# Nanobody substitutions against a T9SS type A sorting domain-containing protein

Target, from Ignavibacteria (possibly a single domain of the protein): MNQPYSGSSYCSDHLGVLTYLKDGVLDVDAESSVYPDEFKLFQNYPNPFNPETMIEYTVPSIVSNITAFVQLKVYDSLGNEIATLVNEDKSAGNYEVRFDGTSLPSGIYFYKLIAGNYSETKKMMLIK

Starting nanobody: DVQLVESGGGLVHPGGSLRLSCAASGRTDSIGVMGWFRQAPGKDREFVAAIRLSDDSTYYADSVQGRFTISRDNDKNSVYLQMNSLKPEDTAVYYCAAEREDEITVWPEFYDYWGRGTQVTVSS

Co-folded model of the target and the binder:
């Protein structure tokens, strides 16, 4: 059975955001403040790393869409693509993804988050 | 802090040559890499070439490899871009850039210092 969905996301100042994701769950009381207000790419941790690190990013509630298409890719300093860590639709929330540098030489690497018009690049240092 | 001043831009026909100069002043002992970026109207700023000051190693974008040569003059804290075999697609504002770190990167957001740019126009 298809359920039509026409709700829109909204945000209260102190209570956080009730989202269209929660229309399918009729009563969501409390933790709407867990939904981010913006796309954001965080500095990896640990940094420097050996051989693994965690990369955190956020996906905000988007009034016109339930999800956003997110790409997170890793490059070397010269712009060669090393890995694709995320390449899929994501709902609003906080996300963490693991990057494994076991097969790579020590050096500086760059990771870039792209979602719609949002784009941000950060650097990380692999020290073996 | 650090000031970068470009010169040498201009109008040239296809197949011609130009030499860009970038003079660095101020706290130039803090600079690890100097290089060039360019921006055509309506496009993003793109990497052209860079030189690492510790060992003079260089790196070039694929689109300019074999046509452009980056070099420097230690005594004057100047970097040069010799541009040969110029094509209409080389038309852009060329920016000198510098970073404190001692590793060449193609990523403009990691360069610490920027010049105001010099226009290069390649037109028949």
């Amino acid at each position: 059975m298809n359920q039509p969905y026409s709700g829109s996301s909204y945000c209260s100042d102190h209570l956080g955001v009730l989202t269209y994701l929660k229309d399918g769950v009729l009563d969501v009381d409390a933790e709407s403040s867990v939904y981010p207000d913006e796309f954001k790419l965080f500095q990896n941790y640990p940094n420097p790393f050996n051989p693994e690190t965690m990369i955190e990013y956020t996906v905000p509630s988007i009034v016109s869409n339930i999800t956003a298409f997110v790409q997170l890719k890793v490059y070397d300093s010269l712009g060669n693509e090393i890995a694709t860590l995320v390449n899929e639709d994501k709902s609003a929330g906080n996300y963490e993804v693991r990057f494994d540098g076991t097969s790579l030489p020590s050096g500086i690497y760059f990771y870039k988050l792209i979602a719609g018009n949002y784009s941000e690049t950060k650097k990380m240092m692999l020290i073996k | 802090d650090v000031q970068l001043v470009e010169s040498g831009g201009g109008l040239v026909h296809p197949g011609g040559s130009l030499r860009l100069s970038c003079a660095a002043s101020g706290r130039t002992d803090s600079i690890g890499v100097m290089g060039w970026f360019r921006q055509a109207p309506g496009k993003d700023r793109e990497f052209v070439a860079a030189i690492r000051l510790s060992d003079d190693s260089t790196y070039y974008a694929d689109s300019v490899q074999g046509r452009f040569t980056i070099s420097r003059d230690n005594d004057k804290n100047s970097v040069y871009l010799q541009m040969n075999s110029l094509k209409p697609e080389d038309t852009a504002v060329y920016y000198c850039a510098a970073e404190r770190e001692d590793e060449i990167t193609v990523w403009p957001e990691f360069y610490d210092y920027w010049g105001r740019g010099t226009q290069v126009t390649v037109s028949s």

The site on the target comprised a loop, Asp76 to Gly79, and the strand residues Tyr75, Ile108, Phe110 and Thr121 to Lys123. The nanobody met it mainly through CDR3, with Tyr59 contributing from CDR2. Numbering is sequential along each chain and follows no antibody scheme. Both chains have a Phe110.

All structures and binding effects here were predicted, and none is an experimental finding. Each round made one substitution in the parent sequence, the best design up to that point, and was compared with it.

## Round 1: Glu103 to Gln

Changing CDR3 Glu103 to Gln came out about level in the prediction. Like Glu, Gln hydrogen-bonded to target Ser77 and lay against Ile108, and it also rested on Ser77. The negative charge therefore seemed dispensable. The parent sequence was unchanged.

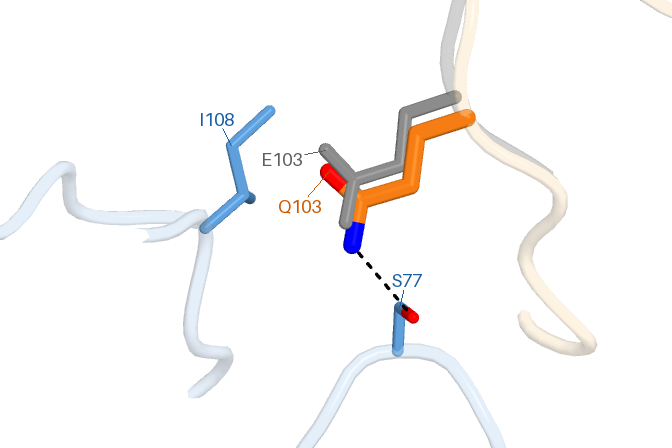
Glu103 (gray) to Gln (orange), with target Ser77 and Ile108 (blue). Here and below, any dashes link polar atoms that lie close in one sampled model; a bond that most other predictions lack is treated as absent in the text.

## Round 2: Glu109 to Leu

Glu109 to Leu, also in CDR3, came out behind in the prediction. Glu had formed a hydrogen bond with target Thr121, which a hydrocarbon side chain cannot do. The variant could not be placed reliably on the target, suggesting that this polar contact mattered.

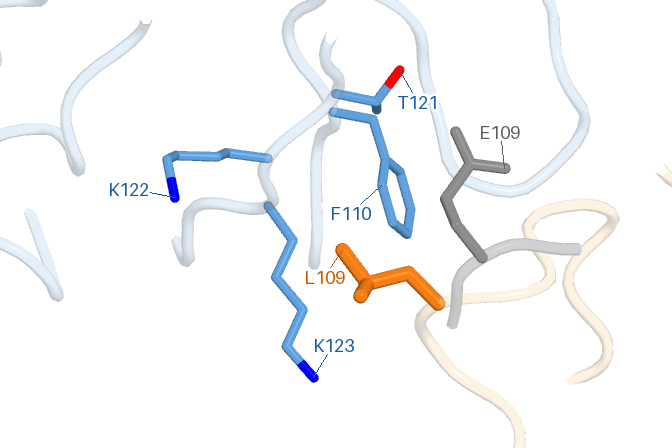
Glu109 to Leu, with target Phe110, Thr121, Lys122 and Lys123.

## Round 3: Tyr59 to Leu

With Leu in place of CDR2 Tyr59, the design fell far behind in the prediction. Tyr had rested against target Leu78, whereas the variant had no dependable binding geometry. Leu is hydrophobic too, but may have lacked the ring's reach and broad face.

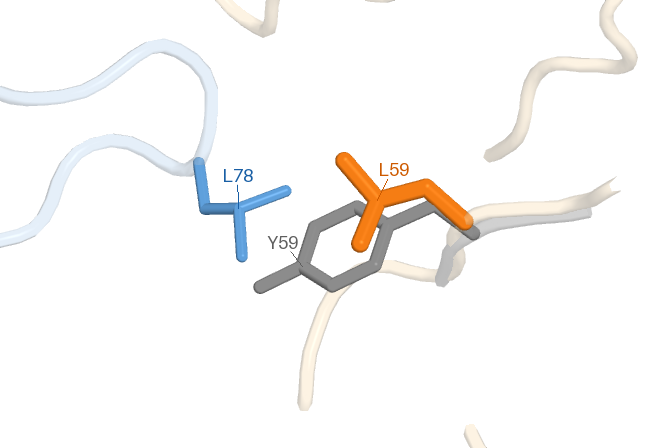
Tyr59 to Leu, with target Leu78.

## Round 4: Glu101 to Tyr

Glu101 to Tyr made little difference to the prediction. This CDR3 residue exchanged a salt bridge with target Lys123 for contact with Ile108. The hydrophobic gain may have offset the electrostatic loss. Glu stayed in the parent sequence.

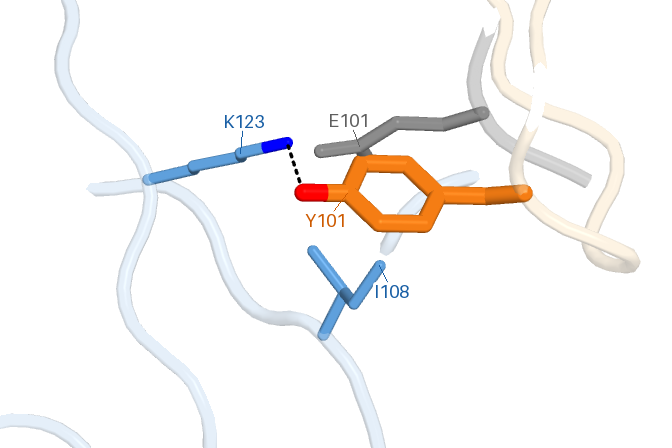
Glu101 to Tyr, with target Ile108 and Lys123.

## Round 5: Trp107 to His

Replacing CDR3 Trp107 with His left the design far behind in the prediction. Trp had nestled against target Tyr75, Ser77, Gly79 and Phe110 while hydrogen-bonding to the Asp76 backbone. With His, the modelled complex was uncertain. Its smaller, more polar ring probably suited this partly aromatic surface poorly.

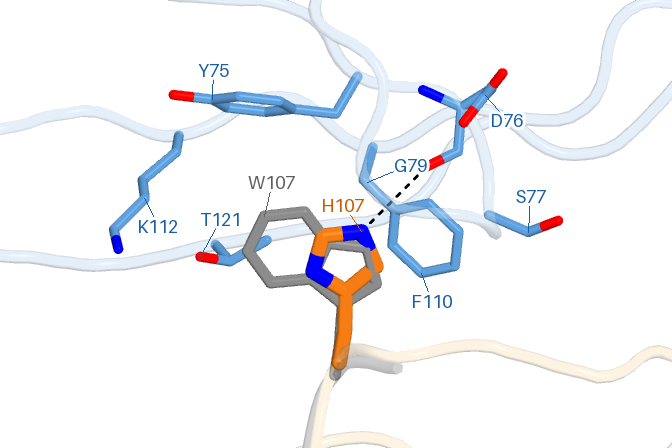
Trp107 to His, with target Tyr75, Asp76, Ser77, Gly79, Phe110, Lys112 and Thr121.

## Round 6: Trp107 to Phe

Trp107 to Phe came out ahead in the prediction. Phe kept the contacts with target Tyr75, Gly79 and Phe110, while giving up the Ser77 contact and the hydrogen bond to Asp76. That bond was evidently not essential, and a compact nonpolar ring may have fitted better. Phe107 entered the parent sequence.

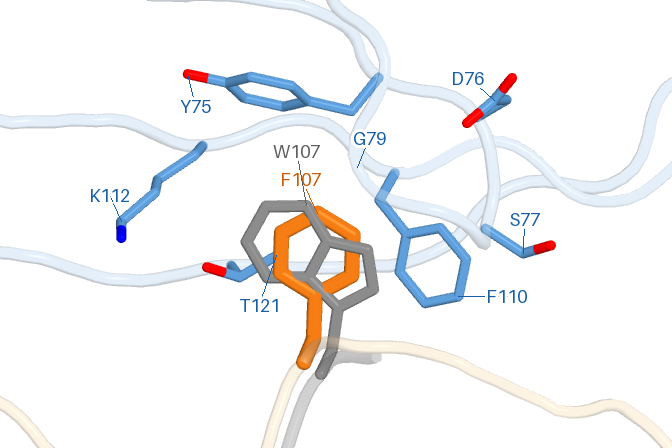
Trp107 to Phe, with target Tyr75, Asp76, Ser77, Gly79, Phe110, Lys112 and Thr121.

## Round 7: Phe110 to Tyr

Changing the nanobody's CDR3 Phe110 to Tyr put it far behind in the prediction. The ring still lay against target Phe110, Thr121, Lys122 and Lys123, and Tyr added hydrogen bonds to the backbone of Thr121 and Lys123. Nanobody Phe107 also reached Thr121. These gains did not explain the setback, though burying a hydroxyl may have cost more than its bonds returned.

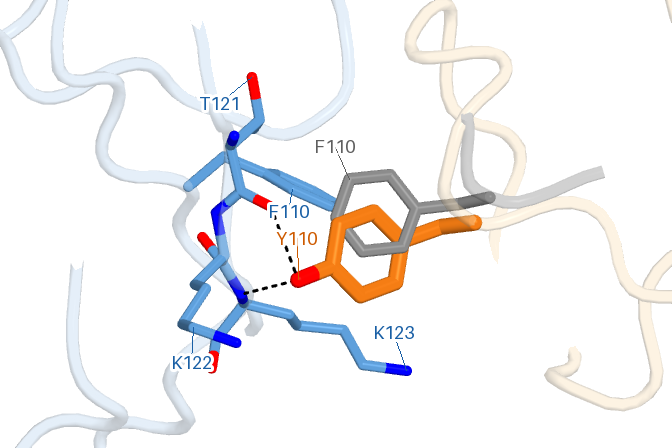
Nanobody Phe110 to Tyr, with target Phe110, Thr121, Lys122 and Lys123.

## Round 8: Val106 to Arg

Val106 to Arg finished far behind in the prediction. In CDR3, Val had touched target Leu78 and formed a backbone-to-backbone hydrogen bond with Ser77. The variant had no well-defined placement, plausibly because a long, charged side chain was a poor neighbour for Leu78.

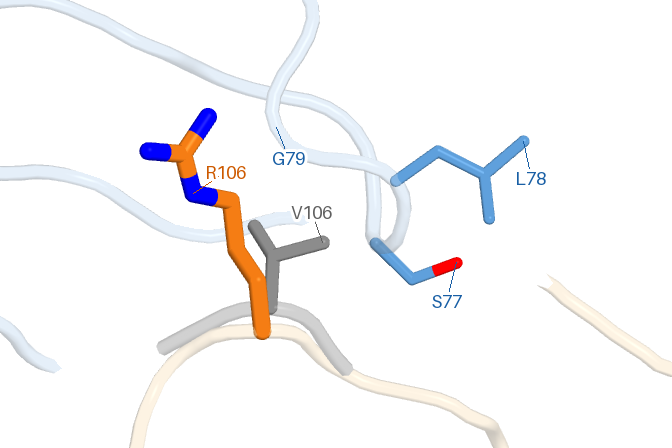
Val106 to Arg, with target Ser77, Leu78 and Gly79.

## Round 9: Val106 to Met

Substituting Met for Val106 also came out far behind in the prediction. No trustworthy arrangement replaced Val's contacts with target Ser77 and Leu78. Since Met is neutral, charge alone could not explain both results here. Val's short, branched shape may have helped hold the backbone against the target loop.

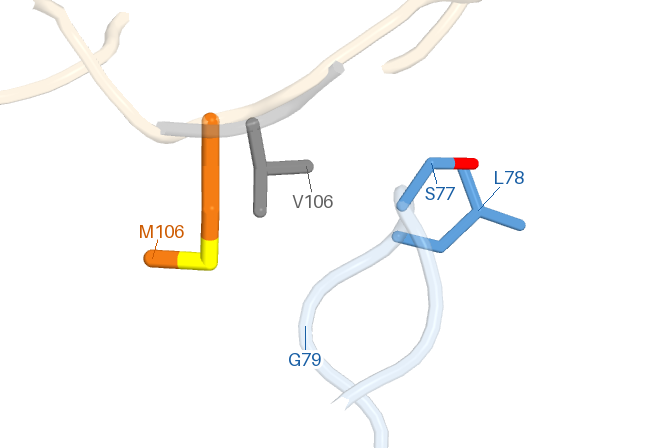
Val106 to Met, with target Ser77, Leu78 and Gly79.

## Round 10: Phe107 to Ile

The prediction placed Phe107 to Ile far behind the parent sequence. Phe had contacted target Tyr75, Gly79 and Phe110, but with Ile the binding mode was unresolved. A branched aliphatic group apparently could not stand in for a flat ring.

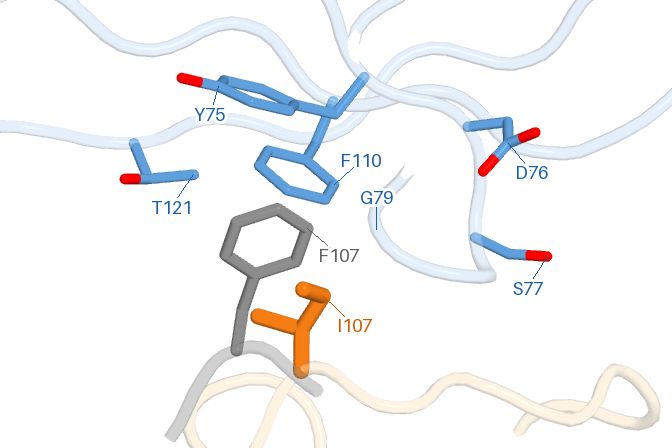
Phe107 to Ile, with target Tyr75, Asp76, Ser77, Gly79, Phe110 and Thr121.

## Round 11: Ile104 to Trp

Ile104 to Trp, in CDR3, came out far behind in the prediction. Ile had made a backbone hydrogen bond to target Ser77, whereas Trp leaned on Ser77 and Leu78 without it. Nanobody Thr105 gained contact with target Phe110, but Glu103 lost its hydrogen bond to Ser77. The bulky ring may have pushed CDR3 out of alignment.

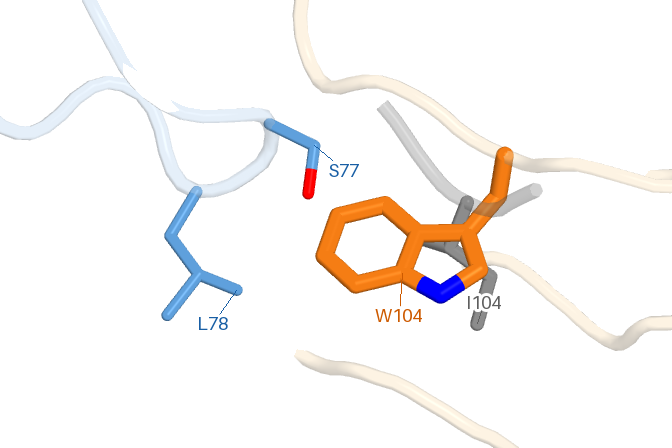
Ile104 to Trp, with target Ser77 and Leu78.

## Round 12: Phe107 to Asn

With Phe107 changed to Asn, the design dropped far behind in the prediction. Its position on the target was unreliable. A small polar amide probably could not replace the ring's contacts with target Tyr75, Gly79 and Phe110.

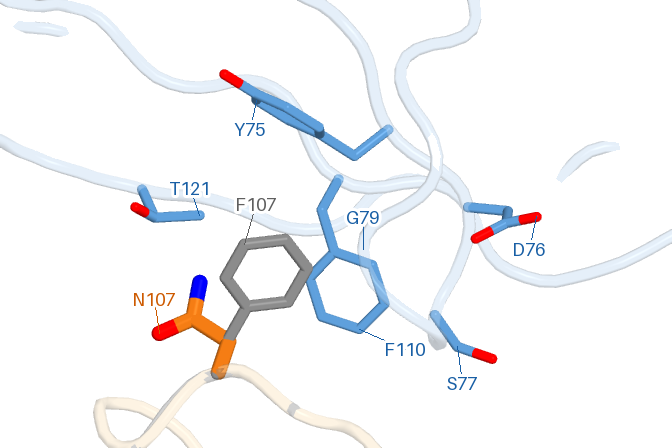
Phe107 to Asn, laid onto the parent sequence's pose, with target Tyr75, Asp76, Ser77, Gly79, Phe110 and Thr121.

## Round 13: Phe107 to Met

Phe107 to Met likewise ended far behind in the prediction, without a convincing model of the complex. Met is sizeable and nonpolar, but flexible. Taken with the other variants here, this suggested that target Tyr75 and Phe110 favored a rigid, hydrophobic aromatic partner.

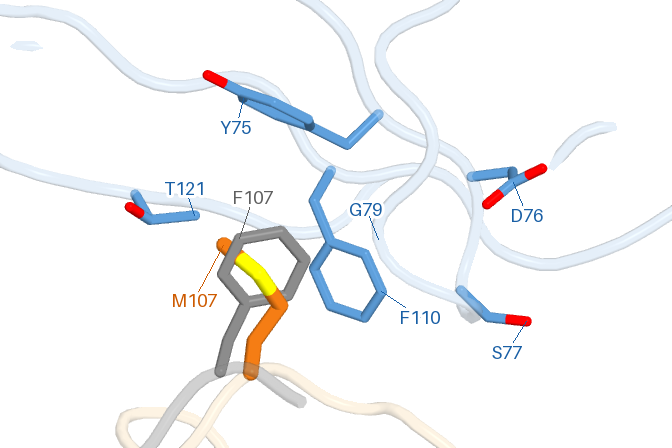
Phe107 to Met, with target Tyr75, Asp76, Ser77, Gly79, Phe110 and Thr121.

## Round 14: Ile104 to Asn

Exchanging Ile104 for Asn came out behind in the prediction. Asn touched target Phe110, and the hydrogen bonds to Ser77 from nanobody positions 103, 104 and 106 disappeared. Nanobody Val106 gained contact with target Gly79, while Phe107 shifted from Gly79 to Thr121. As with Trp, the change seemed to loosen CDR3's hold on Ser77.

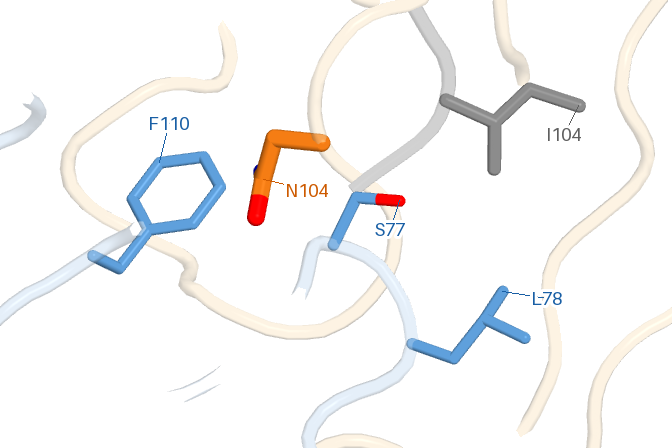
Ile104 to Asn, with target Ser77, Leu78 and Phe110.

## Round 15: Thr105 to Met

Thr105 to Met moved the design ahead in the prediction. This CDR3 residue gave up a hydrogen bond to the target Ser77 backbone and settled against target Phe110, while nanobody Phe107 gained contact with Ser77. Covering an aromatic face with a long nonpolar side chain was probably worth more than the bond. Met105 joined Phe107 in the parent sequence.

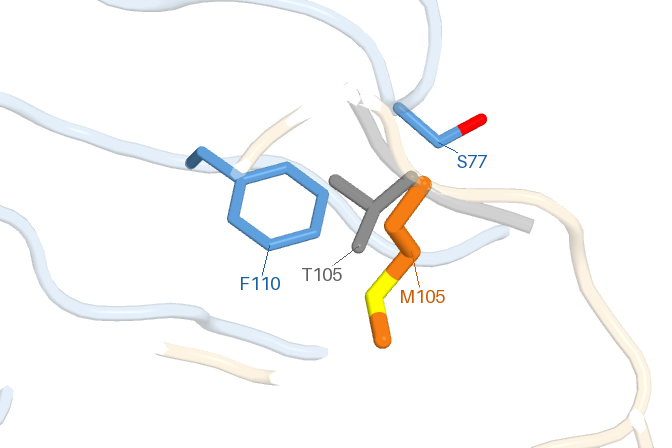
Thr105 to Met, with target Ser77 and Phe110.

## Round 16: Glu103 to Leu

With Leu replacing Glu103, the design came out ahead in the prediction. Leu kept the contacts with target Ser77 and Ile108 but not the hydrogen bond to Ser77, and nanobody Phe107 lost touch with Gly79. Since Gln had made little difference in an earlier parent sequence, the gain probably reflected a nonpolar match with Ile108 more than removal of charge. Leu103 was carried forward.

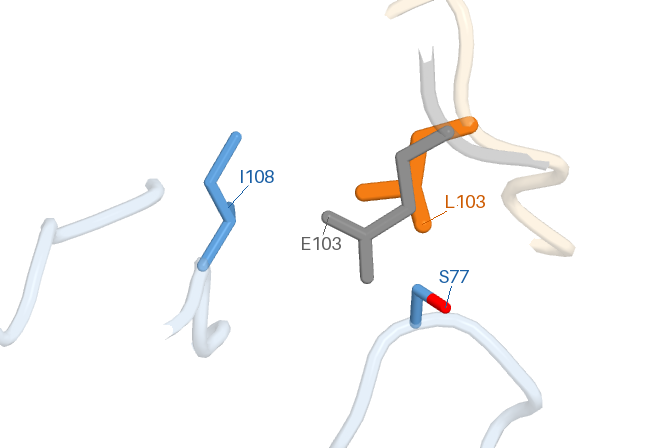
Glu103 to Leu, with target Ser77 and Ile108.

## Round 17: Phe110 to His

Substituting His for nanobody Phe110 came out far behind in the prediction. His still met target Phe110, Lys122 and Lys123 but lost Thr121. Elsewhere, nanobody Glu101 gained contact with target Ile108, and Phe107 regained Gly79. Both His and Tyr brought polar atoms to this position, which suggested a preference for a wholly nonpolar ring.

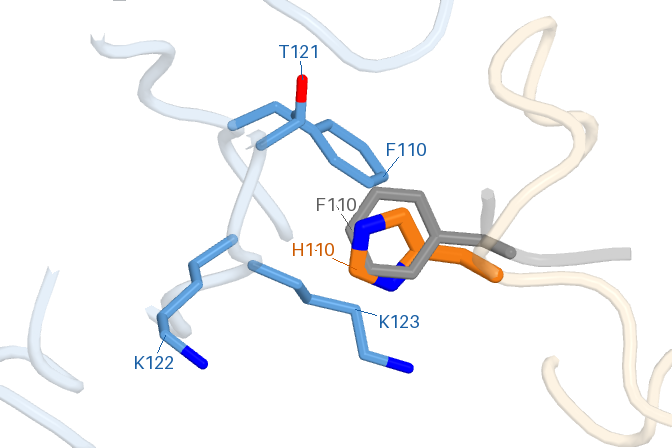
Nanobody Phe110 to His, with target Phe110, Lys122, Lys123 and Thr121.

## The resulting design

The best design combined Trp107 to Phe, Thr105 to Met and Glu103 to Leu. It came out far ahead of the starting nanobody in the prediction, and its interface was modelled with confidence.

Final sequence: DVQLVESGGGLVHPGGSLRLSCAASGRTDSIGVMGWFRQAPGKDREFVAAIRLSDDSTYYADSVQGRFTISRDNDKNSVYLQMNSLKPEDTAVYYCAAEREDLIMVFPEFYDYWGRGTQVTVSS

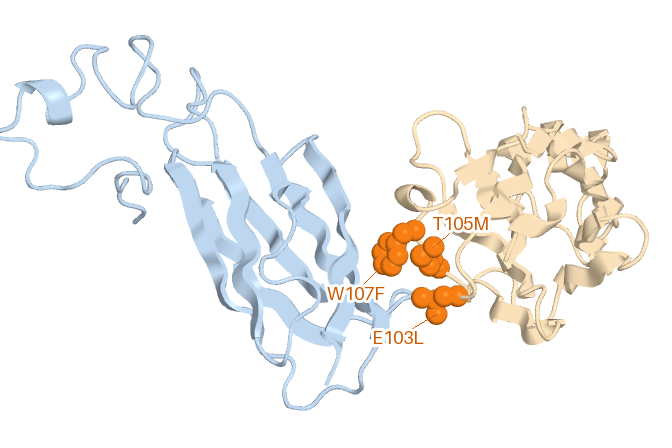
The whole final complex, with the target pale blue, the nanobody pale orange and the substituted side chains as orange spheres.

## What this target wants from a binder

The predictions favored a hydrophobic CDR3 face: Leu103 against target Ile108, Met105 against target Phe110, Phe107 against Tyr75 and Phe110, and the nanobody's Phe110 against target Phe110 and the Thr121 to Lys123 strand. Each retained substitution gave up a hydrogen bond in favor of a nonpolar side chain.

They also favored keeping the branched Ile104 and Val106, whose backbones bonded to target Ser77 and which joined Tyr59 in touching Leu78. Glu109 was worth keeping for its bond to target Thr121, while position 101 accepted either Glu near Lys123 or Tyr against Ile108.

The changes to avoid, by these predictions, were His or non-aromatic residues at 107, polar rings at 110, long side chains at 106, Trp or Asn at 104, and Leu at 59 or 109.